Shaping a minibinder against a Vibrio DUF4325 domain-containing protein

A site built largely from β-strands poses a double chemical problem: its nonpolar side chains need covering, while any backbone groups taken out of water need new hydrogen-bond partners. Here the site belongs to a DUF4325 domain-containing protein from Vibrio, and the binder is a helical protein of 72 residues.

Target sequence: MDTLLLGGFMTDVKVLTVSEYTTEPYGRYIDDGDGNGEEYRTDYIMPILKKGHNLIIKLDGVEDEYGSSFVVEAFANLIRKENMTYDEVKQRITFISDHQDWLDEIEYYLTEAKNDIHKRILMHG

Starting binder: SDEPFERVKEKMRELGLEEVLERFEELRAEAKSNGKDDLRAVVLLLVASMDDPSEEAQELVNFAWREMRENQ

Co-folded model of the target and the binder:
Amino acid sequence: MDTLLLGGFMTDVKVLTVSEYTTEPYGRYIDDGDGNGEEYRTDYIMPILKKGHNLIIKLDGVEDEYGSSFVVEAFANLIRKENMTYDEVKQRITFISDHQDWLDEIEYYLTEAKNDIHKRILMHG
Amino acid sequence: SDEPFERVKEKMRELGLEEVLERFEELRAEAKSNGKDDLRAVVLLLVASMDDPSEEAQELVNFAWREMRENQ
């Protein structure tokens, strides 16, 4: 029984398209209704990552733009809530968009989450 | 270098995806004109153009992703 290498080194890459889940990615939590980041993280992203696959996430196709609450909860909270390091997220997930500003925003929030976790370790360690 | 591109094109032929070859070459030419002649840029453009990849297309994407990581 071969164990998958951490980070999906020898496994498949799967493709998700956010607009197939929602064209209005604004909500943060499931209780906010459809198109929320919590559901996208827990029900779309994490099942693929837990199988050991890498992931490409296509961002284009939504009606307008991304809400920061959605981006933080779906993507940055992989680090805060799913026990992934920033390096693991960068290794295992590639975001695709023609909108460089959306990619820059995601990078900003991933870095912020990295710093938040580092701060917590120092305060509680 | 052209070696990773040629390996991806050969894989397309092995998988019976010759109709994708023309698109791949077009995307590479566009990437070159924009100063981004690298496999990652071209593969990401190709993935962006796919809506519902077949098993063969998924295998191609997996192969190309591995080539990207080995040639960074």

All structures and outcomes below are computed predictions, with no affinity measurements behind them.

Initially, Leu44 and Val47 on binder helix 3 together cover target Val15, Ile56, Thr94 and Ile96. The binder backbone at Val47, Ala48 and Met50 hydrogen-bonds to target Lys58. On binder helix 4, Gln58 and Asn62 bond to the backbone of target Val13, while Trp65 rests against target Val13 and Ile56. Each round mutates the working design, the best binder so far, and only improvements are carried forward.

1. Leu44 to Gln, Val47 to Leu, Asp51 to Arg and Arg69 to Ile make for a worse predicted binder. No reliable pose emerges. Binder Leu44 lay against target Thr94 and Ile96, where a polar amide may fit poorly, though no mutation can be blamed individually.

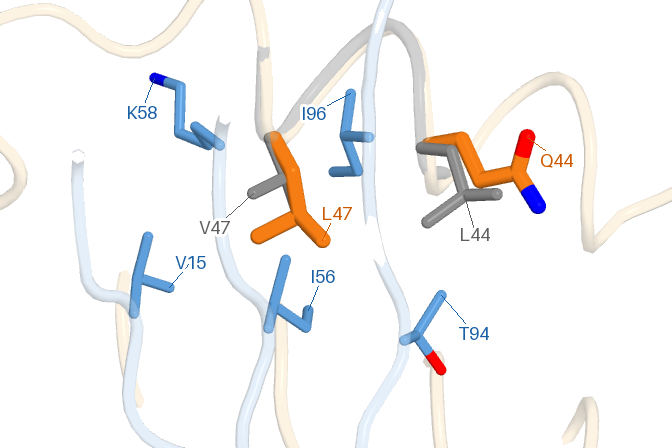
Val47 to Leu and Leu44 to Gln, overlaid on the earlier pose near target Ile56 and Ile96, with old side chains gray, new ones orange and target residues blue. Dashes in these pictures mark polar contacts in a single prediction; only those that persist from model to model count as bonds in the text.

2. With Gln58 to Met and Trp65 to Arg, the design is expected to bind worse. Its placement is uncertain, but methionine cannot reproduce glutamine's hydrogen bond to the target Val13 backbone, and arginine would bring charge toward nonpolar target Val13 and Ile56.

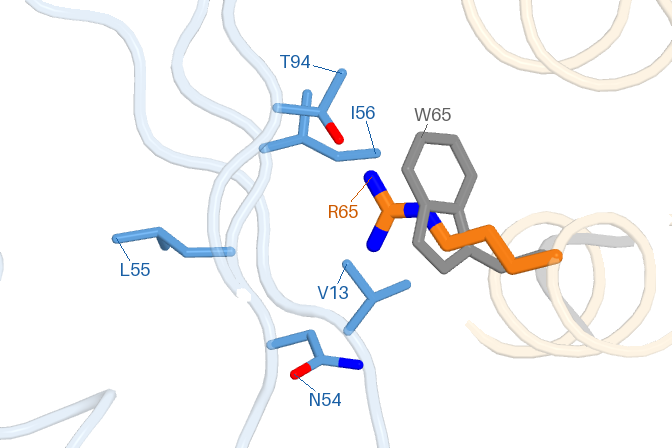
Trp65 to Arg, overlaid on the earlier pose near target Val13 and Ile56.

3. Relative to the working design, Asp51 to Gly and Gln58 to Asn weaken the predicted association. The pose is unresolved. The shorter asparagine may fail to reach target Val13, while glycine may loosen a binder loop where Asp51 only grazed target Glu20.

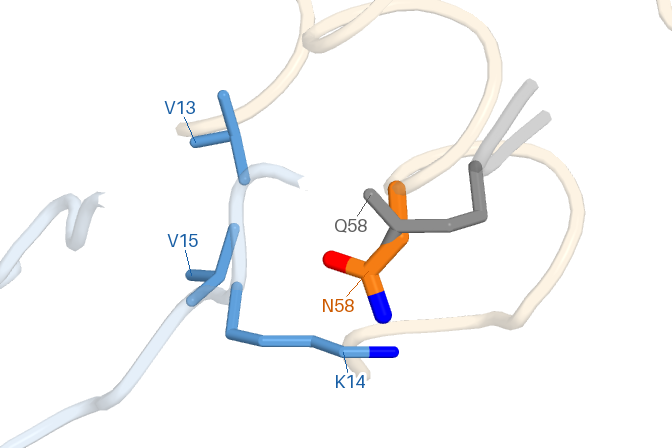
Gln58 to Asn near target Val13, Lys14 and Val15.

4. Computationally, the binder carrying Val47 to Leu, Ala48 to Met, Asp51 to Tyr and Asn62 to Trp compares unfavorably with the working design. No dependable complex forms. Larger side chains may crowd target Lys58, and tryptophan removes the amide that bonded to target Val13.

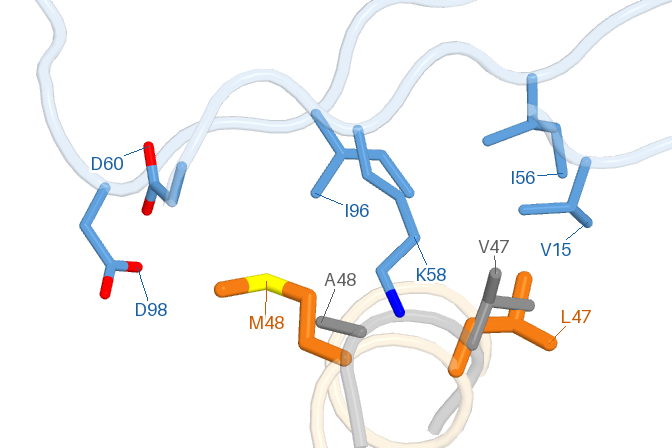
Val47 to Leu and Ala48 to Met, overlaid on the earlier pose near target Lys58 and Ile96.

5. Next come Val47 to Ala and Asn62 to Asp, and this binder is predicted to bind more weakly. Its pose is doubtful. Alanine would cover less of target Val15, Ile56 and Ile96, and aspartate would put a like charge beside target Asp12.

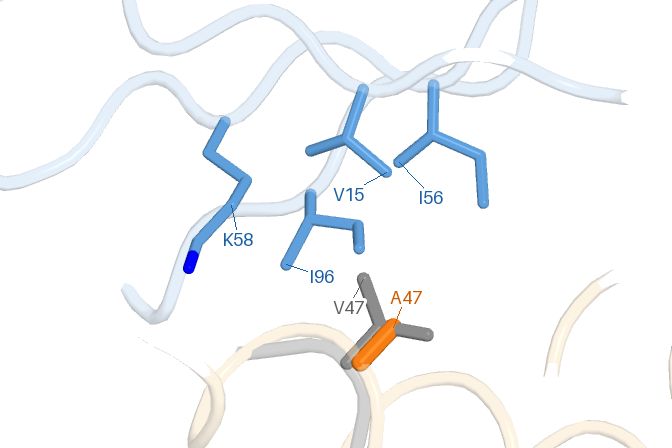
Val47 to Ala, overlaid on the earlier pose near target Val15, Ile56 and Ile96.

6. Leu44 to Met and Gln58 to Thr make for a poorer modelled binder. With no settled pose, we can only infer that threonine falls short of target Val13, or that flexible methionine fits target Thr94 and Ile96 less snugly.

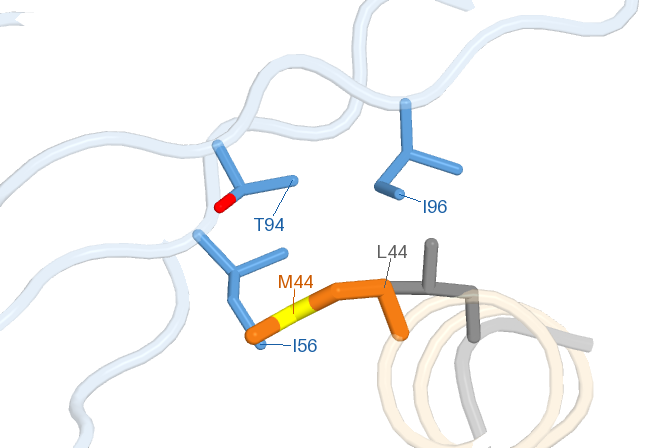
Leu44 to Met near target Thr94 and Ile96.

7. If Leu44 to Lys, Ala48 to Val, Gln58 to Val and Val61 to Ala are made, binding is expected to worsen. The binder cannot be placed reliably. Plausible costs include charge beside target Ile96 and the loss of glutamine's bond to target Val13.

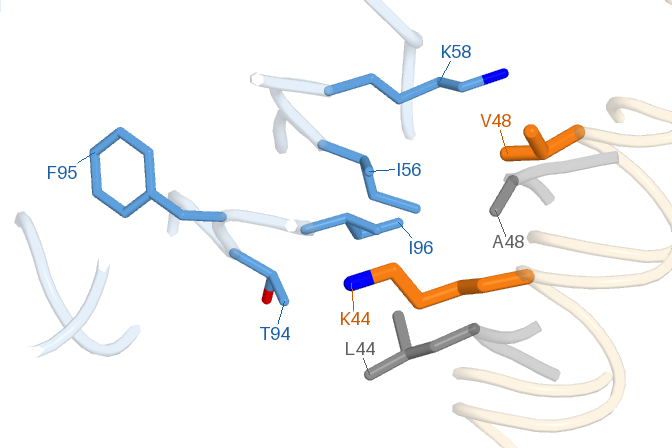
Leu44 to Lys and Ala48 to Val, overlaid on the earlier pose near target Lys58 and Ile96.

8. Met50 to Leu and Trp65 to Tyr greatly strengthen the predicted association. In the binder loop, Leu50 keeps the backbone bond to target Lys58. Tyr65 still covers target Val13 and Ile56, and adds packing and a hydrogen bond with target Asn54, although binder Val47 loses target Val15. Neither mutation can claim the gain alone, and both enter the working design.

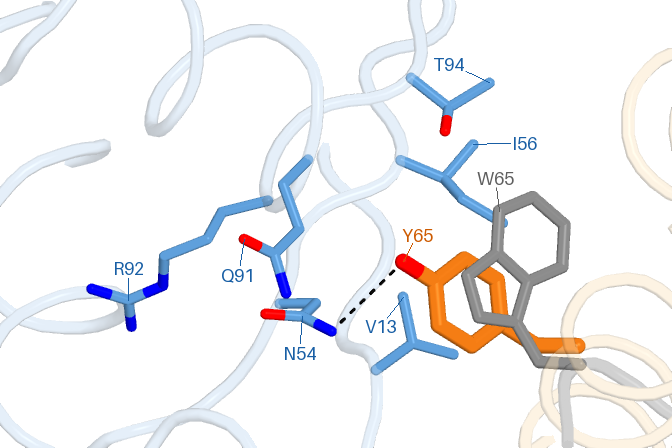
Trp65 to Tyr near target Val13, Asn54 and Ile56.

9. Computationally, the binder carrying Met12 to Ala and Tyr65 to Trp binds far less favorably. No clear pose remains. Tyrosine's bond to target Asn54 is given up, and since binder Met12 on helix 1 had no lasting target contact, trimming it may disturb the binder's own fold.

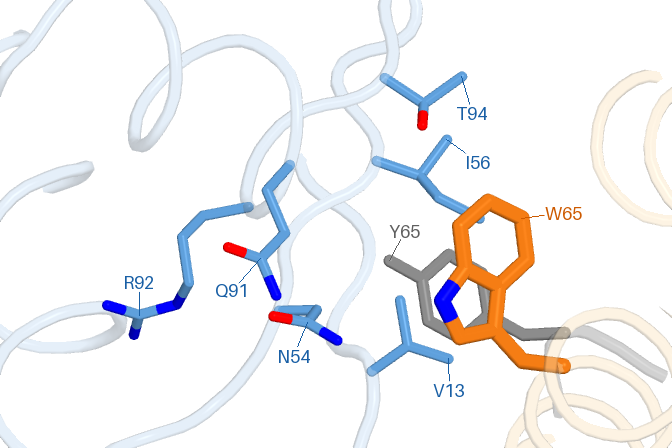
Tyr65 to Trp near target Val13, Asn54 and Ile56.

10. This round tests Arg40 to His, Leu50 to Trp, Tyr65 to Phe and Arg66 to Tyr, and predicted binding is much weaker. The arrangement is uncertain. Phenylalanine lacks a hydroxyl for target Asn54, and bulky tryptophan may distort the binder loop beside target Lys58.

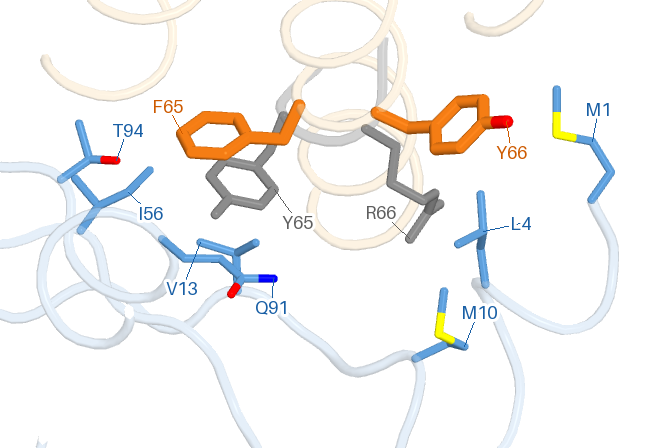
Tyr65 to Phe and Arg66 to Tyr near target Met10, Val13 and Ile56.

11. Lys32 to Arg and Asp37 to Asn leave predicted binding about unchanged. These positions, on binder helix 2 and the following loop, make no persistent target contact before or after. Neither mutation is kept.

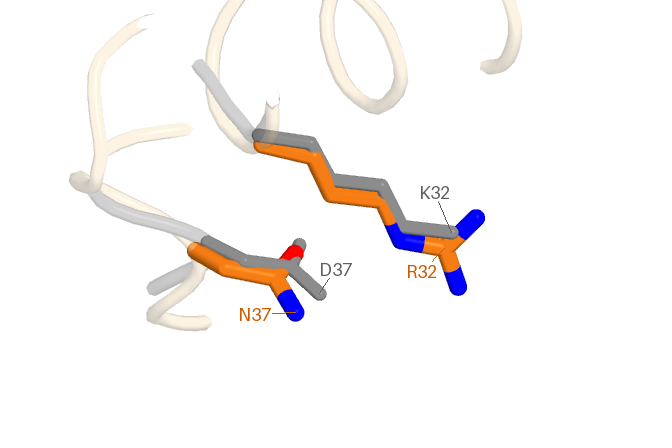
Lys32 to Arg and Asp37 to Asn, with no target residue close enough to draw.

12. With Tyr65 to Trp and Met68 to Val, the design is expected to bind better. Tryptophan trades target Asn54 for packing against target Thr94, while keeping target Val13 and Ile56. Binder position 68 stays off the interface, so any effect is probably indirect. Both mutations are kept. The tyrosine hydrogen bond thus appears dispensable, which casts suspicion on Met12 to Ala in round 9.

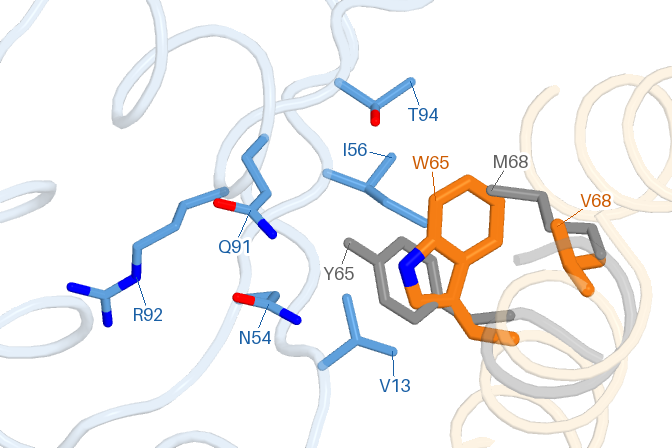
Tyr65 to Trp and Met68 to Val, with target Val13, Ile56 and Thr94.

13. Ser33 to Glu, Leu45 to Ala, Pro53 to Ile and Val61 to Ile strengthen the modelled association. Binder Ile53 in the loop and Ile61 on helix 4 now press against target Val15, which proline missed and valine only brushed. Binder Arg66 also gains packing against target Met10, while binder positions 33 and 45 remain out of contact. Better burial of target Val15 is a likely, though unisolated, cause. All four mutations carry forward.

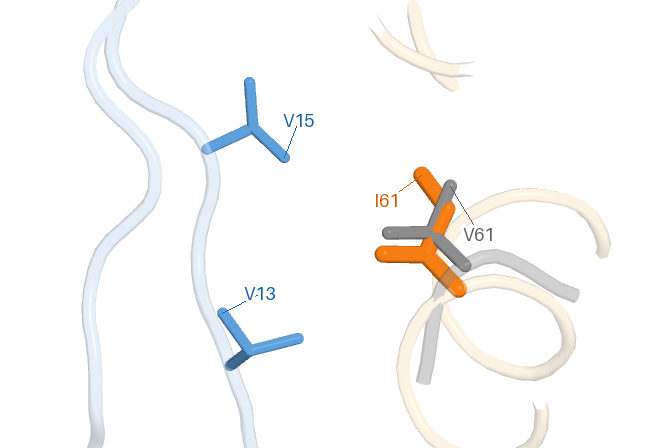
Val61 to Ile near target Val13 and Val15.

14. Computationally, the binder carrying Ala45 to Leu, Leu50 to Met, Ile61 to Val and Val68 to Met fares far worse. These reversions cost binder position 61 its packing against target Val15. Binder Val47 also loses target Ile56, and Ala48 its bond to target Lys58. New contacts with target Thr94 and Lys14 apparently cannot compensate.

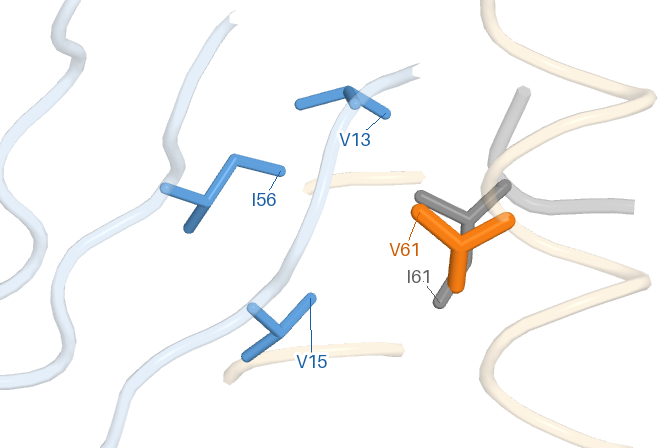
Ile61 to Val near target Val13, Val15 and Ile56.

15. Next come Arg40 to Glu, Val47 to Thr, Ala48 to Tyr and Ile53 to Phe, and this binder is predicted to bind much more weakly. The pose shifts, and polar Thr47 leaves target Val15, Ile56 and Ile96. Binder Tyr48 gains a hydrogen bond to target Asp60, but the backbone bonds to target Lys58 disappear, probably a poor exchange.

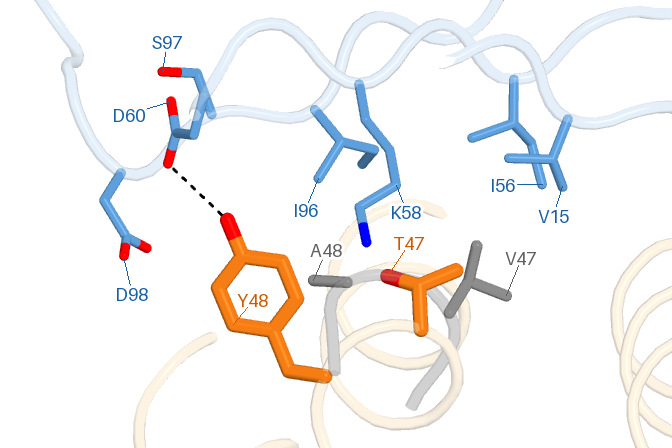
Val47 to Thr and Ala48 to Tyr near target Lys58, Asp60 and Asp98.

16. Arg40 to Ile and Ala48 to Lys make for a worse predicted binder. Binder Lys48 forms a salt bridge with target Asp98 but loses the backbone bond to target Lys58. Binder Val47 slips off target Val15 and Ile56, and binder Asp52 nears the like-charged target Glu20. A new salt bridge may not repay the contacts displaced around it.

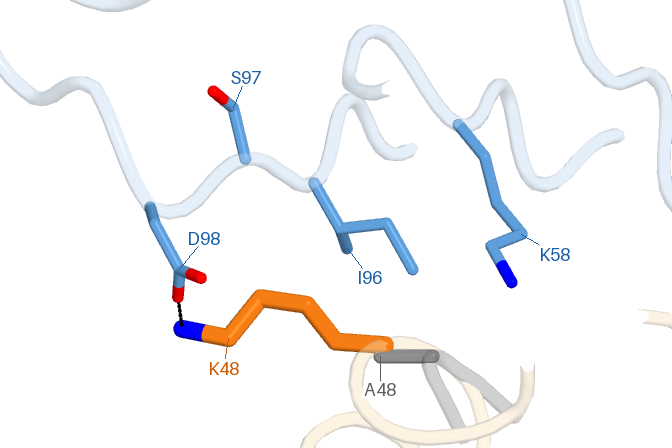
Ala48 to Lys near target Lys58 and Asp98.

17. If Leu50 to Ala and Ile61 to Val are made, binding is expected to weaken. Alanine preserves the backbone bond to target Lys58, but valine, one carbon smaller than isoleucine, only skims target Val15. That lost packing may be responsible, although leucine could also support the binder loop.

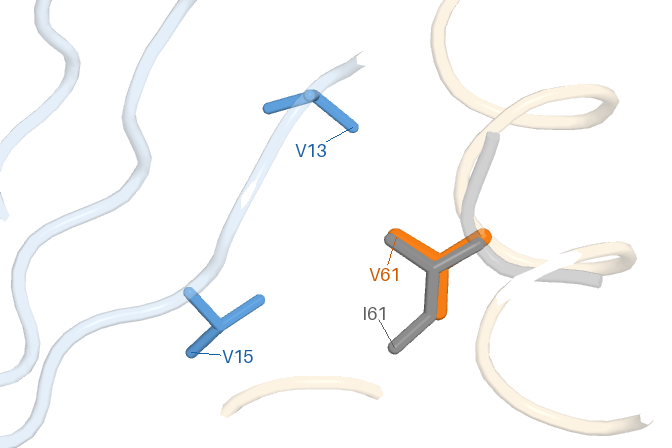
Ile61 to Val near target Val13 and Val15.

18. Ala48 to Thr, Asn62 to Leu, Arg66 to Thr and Arg69 to Gln greatly weaken the predicted association. No trustworthy pose results. Binder Asn62 had hydrogen-bonded to target Asp12 and Val13, while binder Arg66 bonded to the target Met10 backbone and formed a salt bridge with target Asp12. Dismantling this polar network probably contributes.

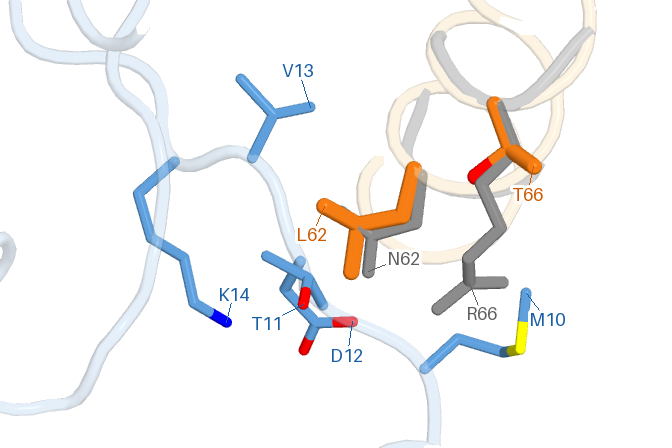
Asn62 to Leu and Arg66 to Thr, overlaid on the earlier pose near target Met10, Asp12 and Val13.

The best design comes from round 13, with a confidently modelled interface and far better predicted binding than the start. It carries Ser33 to Glu, Leu45 to Ala, Met50 to Leu, Pro53 to Ile, Val61 to Ile and Met68 to Val.

Final binder: SDEPFERVKEKMRELGLEEVLERFEELRAEAKENGKDDLRAVVLALVASLDDISEEAQELINFAWREVRENQ

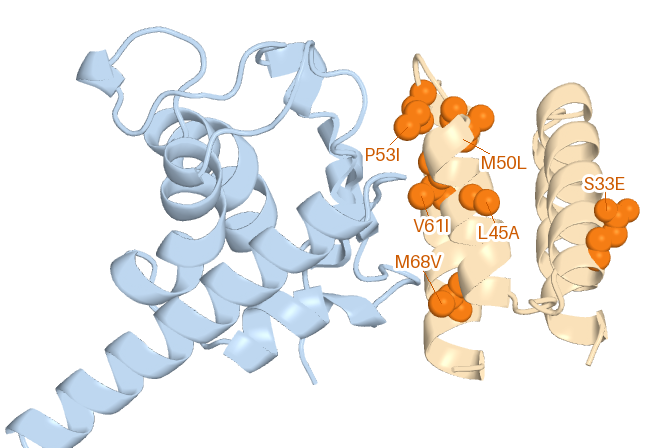
The final complex, with the target pale blue, the binder pale orange and side chains that differ from the start as orange spheres.

The predictions favor closely fitted nonpolar side chains over the target's strands: binder Leu44 and Val47 around target Ile96, isoleucines at binder positions 53 and 61 over target Val15, and Trp or Tyr at 65 against target Val13 and Ile56. They also favor a small Ala48 and a leucine at 50, in the binder stretch whose backbone meets target Lys58. Polar groups belong on helix 4, where binder Gln58 and Asn62 offer amides to the target Val13 backbone and Arg66 pairs with target Asp12.

Because mutations came in groups, the cautions are inferences: avoid polar residues at binder positions 44 and 47, bulk at 48, shorter side chains at 58 and 61, and new contacts that come at the expense of the backbone bonds to target Lys58.